Student: The target is the sporulation protein YqfC from Bacillota.

Target sequence: MPRVQNIKKQFARFMDLPSEAVMNTAEVRVVGHMEVTITNHRGLVEYTTTVVRVNSPQGTIVVSGKGLFIEYLSHDELKLGGKIAGIDLQ

Starting minibinder: MSKFERIKKRLEEKGIEVIEIEKEQTPEEVQKLMKIVQKNKKDAVILSPNIRAPLSSEKIKEVVREELQ

Folding the sequences together gives this model.
């Protein structure tokens, strides 16, 4: 019999759903040039009004811009406002 | 009472610790607050008065959406 983990992995591929990677993968959403939401982050490394650096399971996410401020911060989600200039995945 | 204060009060009534942060934020302040939030996980959040919906947490999202309509 296949293990439960193997069944979930096969099902995710059929449904175009990420497997367990979604549960351990950071997501970045950008709304216009004014808002960035990062989910499943591993902590804030650096914050300034021009650069925000966040760890993720896949590497560091760097948001650059002007007047960046934190709208919302929890243990696994970050929401930034301001003028977004770029996002670099390191 | 402002919209932010109503949001804060309602979240606290639900057992969520709310830490208010102003729009002008320093790196040191943010790092301290981040450590607090990570330590408390689901029961602590940092909110700015300029927050916009939507948010990922259903509990927080519901309160914020109702107050920011």
């Amino acid at each position: 019999m296949p293990r439960v983990q193997n069944i979930k992995k096969q099902f995710a591929r059929f449904m175009d759903l990420p497997s367990e990677a979604v549960m351990n993968t950071a997501e970045v959403r950008v709304v216009g040039h004014m808002e960035v939401t990062i989910t499943n982050h591993r902590g804030l490394v650096e914050y300034t009004t021009t650069v925000v650096r966040v760890n993720s399971p896949q590497g560091t996410i760097v948001v650059s811009g002007k007047g960046l401020f934190i709208e919302y911060l929890s243990h696994d989600e970050l929401k930034l406002g301001g003028k977004i200039a770029g996002i670099d995945l390191q | 009472m402002s919209k932010f204060e109503r949001i804060k009060k309602r979240l606290e009534e639900k057992g969520i610790e709310v830490i208010e942060i102003e729009k002008e934020q320093t790196p040191e302040e943010v790092q301290k607050l981040m450590k607090i939030v990570q330590k408390n996980k689901k029961d602590a959040v940092i909110l700015s008065p300029n927050i916009r919906a939507p948010l990922s947490s259903e509990k927080i999202k519901e309160v914020v959406r109702e107050e920011l309509q």

Tutor: Every structure and binding outcome here is a computed prediction, not a measurement.

Student: The first round changes the binder's glutamine 25 to proline and valine 37 to leucine. What happens?

Tutor: The pair is predicted to be deleterious. Gln25, in a loop, rests against the target's Tyr47, Phe69 and Ile70 and hydrogen-bonds to the Ile70 backbone. Val37, in helix 2, meets the target's Ser74 and His75. The variant has no reliable docked position, so neither mutation can be singled out. The starting design remains the baseline, our best so far.

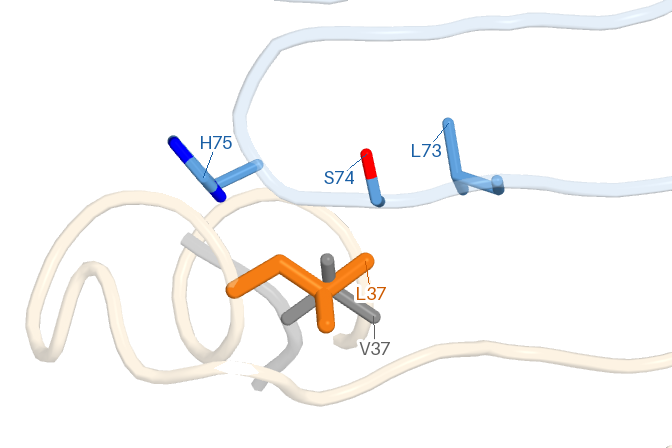
Valine 37 to leucine near the target's Leu73, Ser74 and His75, with the old side chain gray, the new one orange and target residues blue. In every panel, a dashed line is a polar contact in that particular model; the text goes by what most predictions agree on, which may be fewer bonds.

Student: What about isoleucine 21 to methionine?

Tutor: By the model, that binder is less likely to bind, and it cannot be placed with confidence. Its loop residue Ile21 only grazes the target's Ile70, so the contacts don't explain the loss.

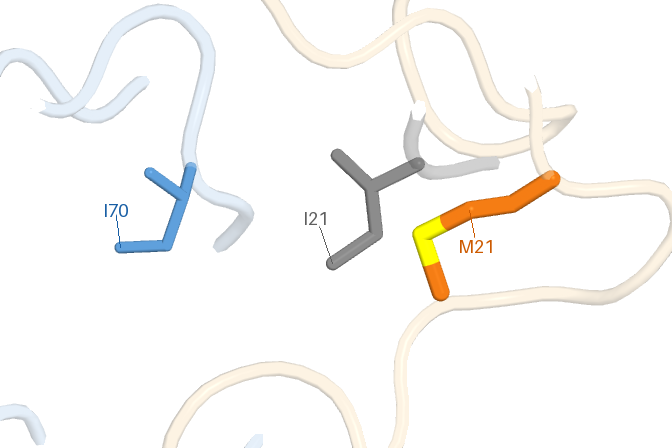
Isoleucine 21 to methionine beside the target's Ile70.

Student: And glutamine 25 to methionine with isoleucine 60 to phenylalanine?

Tutor: Together they are predicted to be deleterious, again with no dependable binding arrangement. Methionine lacks the amide of Gln25, while phenylalanine adds bulk where Ile60, in helix 3, leans on the target's Tyr72. Either could matter.

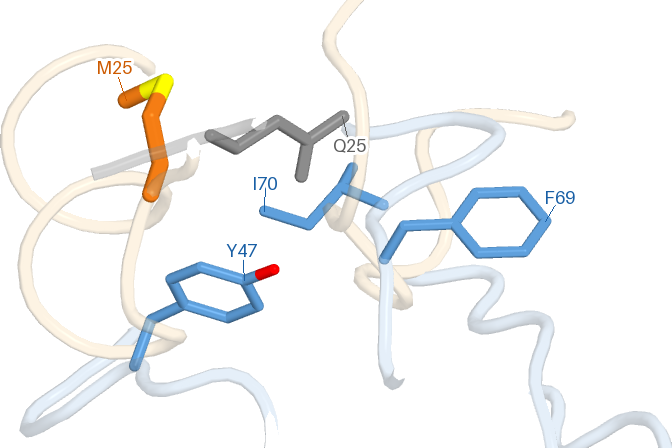
Glutamine 25 to methionine, laid onto the earlier design's pose, with the target's Tyr47, Phe69 and Ile70.

Student: What does glutamine 25 to methionine do alone?

Tutor: It too is predicted to be deleterious, and is enough to leave the docking uncertain. Methionine has a similar reach, so the likely shortfall is the hydrogen bond to the target's Ile70 backbone. Phe60 remains unjudged.

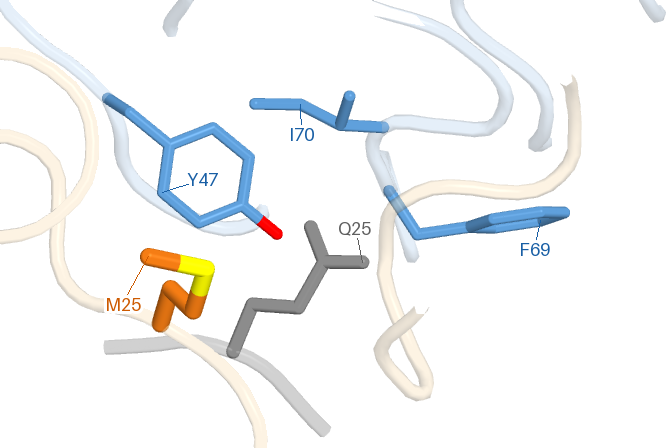
Glutamine 25 to methionine, overlaid on the earlier pose near the target's Tyr47, Phe69 and Ile70.

Student: How does lysine 41 to proline fare?

Tutor: The model finds it more likely to bind, and it becomes the baseline. Both residues at this loop position lie against the target's His75 and hydrogen-bond to it through their backbone. Binder Arg52 also gains a backbone hydrogen bond to the target's Glu71. Proline restricts backbone motion, so it may hold the loop in a useful shape.

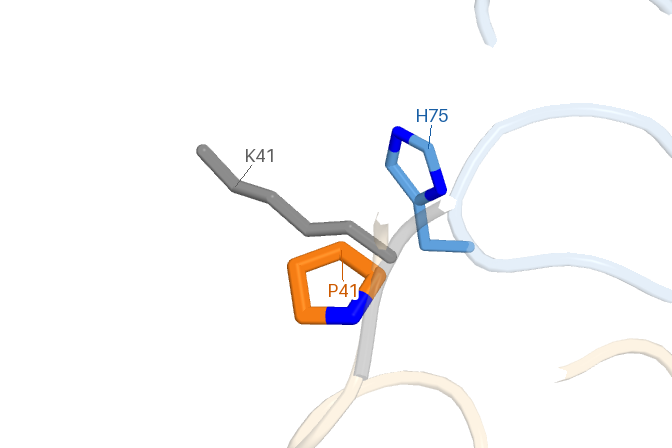
Lysine 41 to proline beside the target's His75.

Student: What comes of glutamine 25 to asparagine?

Tutor: The predicted effect is deleterious, so Gln25 stays. Asparagine still touches the target's Tyr47 but loses Phe69 and Ile70, hydrogen bond included. It has the same amide on a shorter arm, which suggests this site needs both polarity and reach.

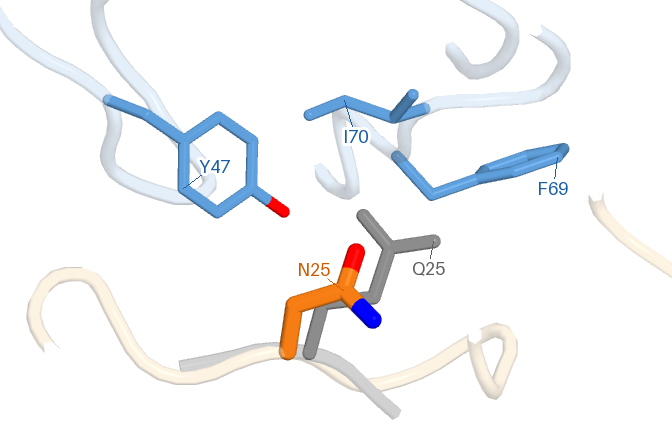
Asparagine replacing glutamine 25, with the target's Tyr47, Phe69 and Ile70.

Student: Suppose we combine alanine 44 to valine with serine 48 to threonine?

Tutor: That is predicted to be beneficial, and both join the baseline. They sit in the binder's strand 2. Ala44 has no lasting target contact, whereas valine brushes the target's Leu73 and Ser74. Threonine keeps serine's packing and backbone pairing with the target's Glu71, though the backbone bond from binder Arg52 disappears. Both new side chains are beta-branched and may steady the strand, but their contributions can't be separated.

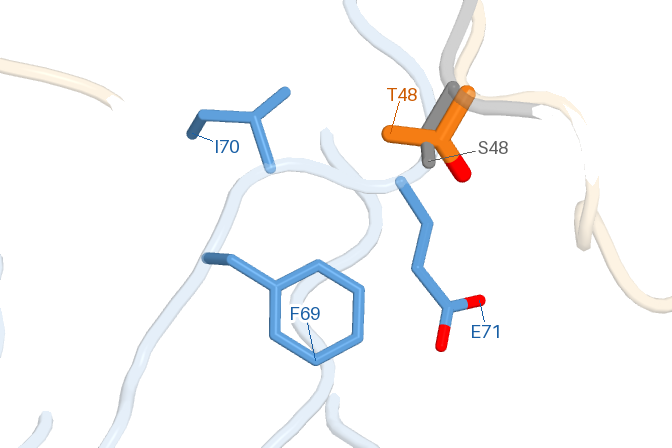
Serine 48 to threonine alongside the target's Phe69, Ile70 and Glu71.

Student: Next is lysine 23 to phenylalanine.

Tutor: The model rates this variant less likely to bind than the baseline. Lys23, in a loop, lies against the target's Phe69, while the new ring hardly reaches it. Binder Arg52 also loses its salt bridge to the target's Glu35. Lysine's flexible chain may fit here better than a rigid ring.

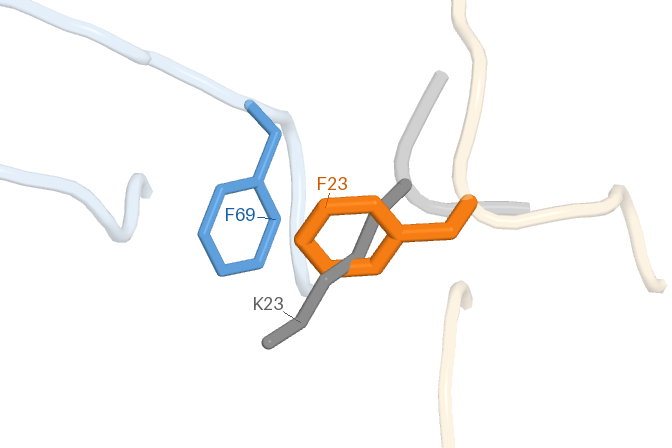
Lysine 23 to phenylalanine next to the target's Phe69.

Student: What about leucine 55 to lysine plus serine 57 to aspartate?

Tutor: This is predicted to be strongly beneficial, and both enter the baseline. They lie in the loop before helix 3. Leu55 rests on the target's Tyr72 and Lys79; lysine instead forms a salt bridge with Glu27, touches Thr39 and makes a backbone hydrogen bond to Glu77. Position 57 trades its backbone bond to the target's Glu77 for hydrogen bonds to Tyr72 and Ser74, plus packing on Tyr72. Binder Pro54 also settles onto that tyrosine, losing a backbone bond to the target's Lys79.

Student: Do the new charges suit their surroundings?

Tutor: Only partly. Lys55 is near the target's Arg29, and Asp57 near its Asp76 and Glu77. The new bonds apparently outweigh those repulsions, though the credit belongs to the pair.

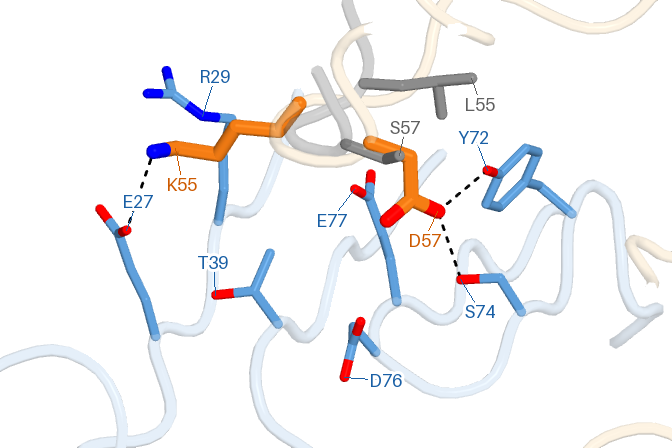
Leucine 55 to lysine and serine 57 to aspartate among the target's Glu27, Arg29, Thr39, Tyr72, Ser74, Asp76 and Glu77.

Student: How about methionine 34 to leucine?

Tutor: It is predicted to be deleterious. From helix 2, Met34 spans the target's His41, Gly43, Leu44 and Leu73, while leucine retains only Leu44. Binder Val37 loses its packing too, and new contacts elsewhere don't compensate. A long, unbranched side chain seems to suit this patch.

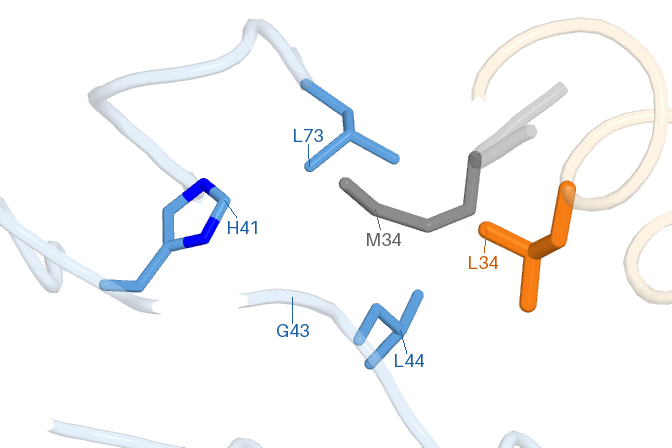
Methionine 34 to leucine with the target's His41, Gly43, Leu44 and Leu73.

Student: And valine 37 to leucine together with lysine 55 to arginine?

Tutor: The prediction is neutral, so the baseline stands. Leu37 keeps the target's Leu73 and Ser74 but loses His75, and binder Met34 sheds some packing. Arg55 preserves the salt bridge to the target's Glu27 and the backbone bond to Glu77, while lying against Arg29 instead of Thr39. Both swaps seem tolerable, unless their effects cancel.

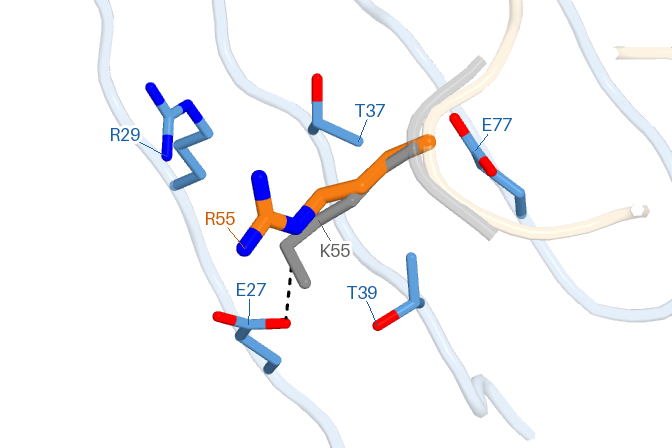
Lysine 55 to arginine near the target's Glu27, Arg29, Thr39 and Glu77.

Student: What does isoleucine 46 to alanine do?

Tutor: It makes the binder less likely to bind, by the model. This strand 2 position still pairs its backbone with the target's Leu73, but no longer packs against it. The larger hydrophobic side chain probably adds something the pairing alone cannot supply.

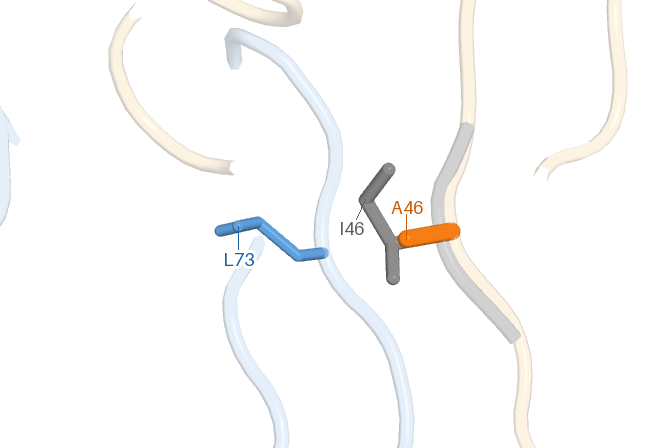
Isoleucine 46 to alanine opposite the target's Leu73.

Student: What follows from glutamine 38 to serine with proline 54 to valine?

Tutor: A strongly deleterious effect is predicted. Gln38, in helix 2, skims the target's Arg42, Gly43 and His75, and serine makes no steady contact. Val54 still touches the target's Tyr72, but binder Asp57 loses its hydrogen bonds to Tyr72 and Ser74. Proline may have been shaping that loop, though neither mutation is isolated.

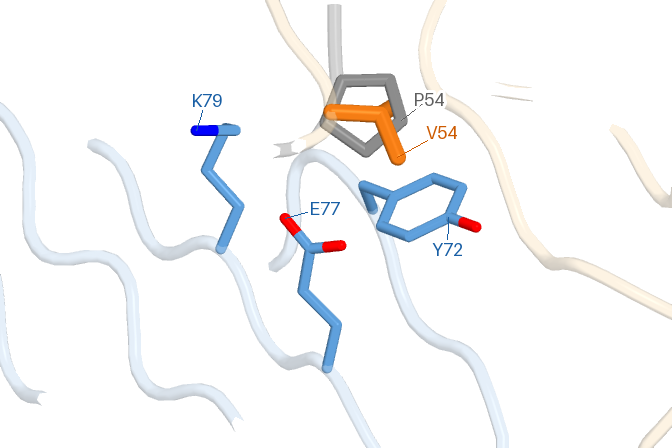
Proline 54 to valine with the target's Tyr72, Glu77 and Lys79.

Student: How about glutamine 25 to asparagine with arginine 52 to lysine?

Tutor: By the model, the pair is much less likely to bind. Asn25 scarcely meets the target's Tyr47. Loop residue Arg52 forms a salt bridge with the target's Glu35, whereas lysine only grazes Glu35 and Lys79. Binder Thr48 also loses a hydrogen bond to the target's Glu71 backbone. Arginine's longer reach may matter, but Asn25 was already unfavorable alone, on an earlier baseline.

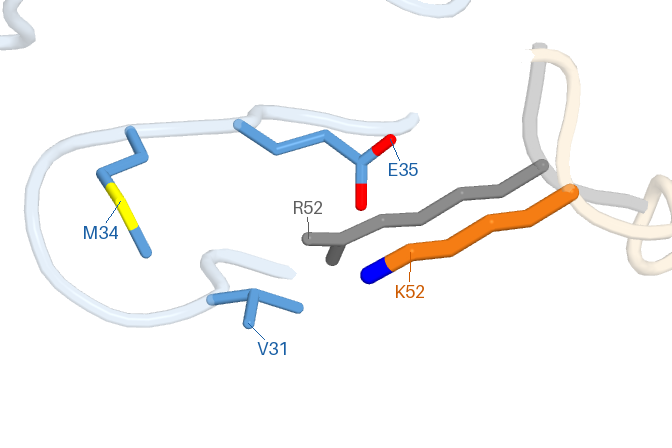
Arginine 52 to lysine near the target's Val31, Met34 and Glu35.

Student: And serine 56 to asparagine with aspartate 57 to isoleucine?

Tutor: These are predicted to be highly deleterious, and the binder shifts on the target. Ser56 hydrogen-bonds to the target's Glu77 through both backbone and side chain, and Asp57 bonds to Tyr72 and Ser74. Neither replacement holds a steady contact. Isoleucine's side chain cannot hydrogen-bond, and asparagine may fit poorly where serine did.

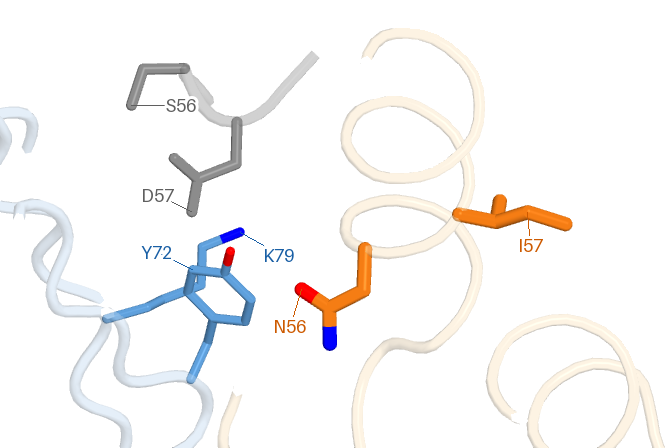
Serine 56 to asparagine and aspartate 57 to isoleucine, with the old binder laid onto the new pose, near the target's Tyr72 and Lys79.

Student: What about leucine 47 to asparagine plus alanine 53 to proline?

Tutor: Binding becomes far less likely, according to the model. Leu47, in strand 2, rests on the target's Tyr72; asparagine instead hydrogen-bonds to the Ile70 and Glu71 backbones. In the following loop, Ala53 grazes the target's Lys79, while proline makes a backbone bond to it. Yet binder Gln25 loses the target's Tyr47 and Phe69 and its bond to Ile70. The added bonds seemingly don't repay those losses, whichever mutation causes them.

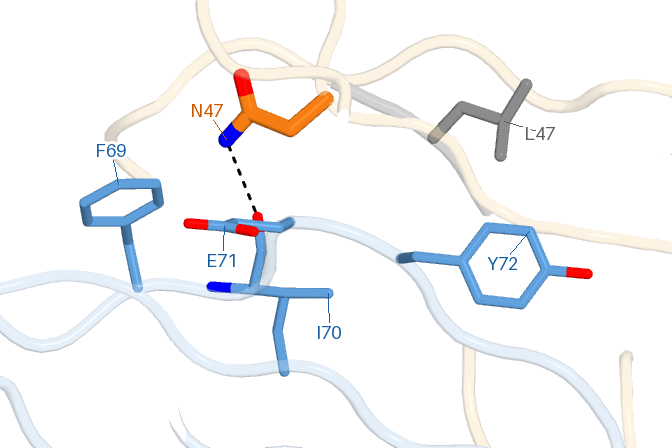
Leucine 47 to asparagine by the target's Phe69, Ile70, Glu71 and Tyr72.

Student: And proline 41 to histidine?

Tutor: That is predicted to be deleterious. Pro41 sits against the target's His75, while histidine finds no steady partner. Proline outperforming both lysine and histidine fits the idea that this loop benefits from rigidity.

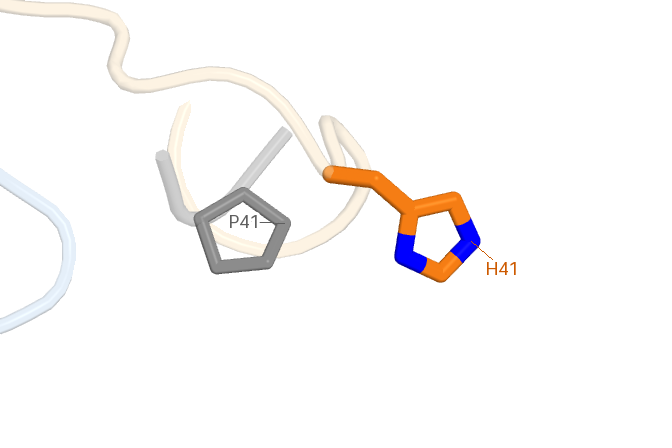
Proline 41 to histidine, with the old binder laid onto the new pose and no target residue close enough to draw.

Student: Which design is best overall?

Tutor: The baseline carrying Pro41, Val44, Thr48, Lys55 and Asp57. By the model, it is far more likely to bind than the start, and its interface is predicted with confidence.

Final sequence: MSKFERIKKRLEEKGIEVIEIEKEQTPEEVQKLMKIVQKNPKDVVILTPNIRAPKSDEKIKEVVREELQ

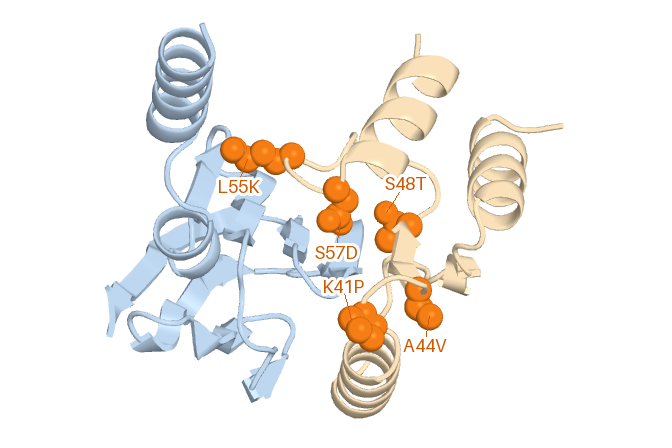
The whole final complex, with the target pale blue, the binder pale orange and side chains that differ from the start as orange spheres.

Student: So what does this target want from a binder?

Tutor: The predictions favor a strand pairing with the target's Glu71 and Leu73, with a substantial hydrophobic side chain at binder position 46, Leu47 against the target's Tyr72, and beta-branched residues at 44 and 48. Alongside it, they favor Gln25 reaching the target's Ile70 backbone, flexible side chains at 23 and 34, and proline at 41.

In the loop after the strand, they favor Arg52 for the target's Glu35, Pro54 against Tyr72, a positive charge at 55 for Glu27, Ser56 for Glu77, and Asp57 for Tyr72 and Ser74. Those preferences come from paired mutations, so each is less certain alone.

They argue against shortening Gln25 or removing its amide, trimming Ile46, branching at 34, an aromatic ring at 23, methionine at 21, and disturbing the hydrogen bonds of the binder's Ser56 and Asp57.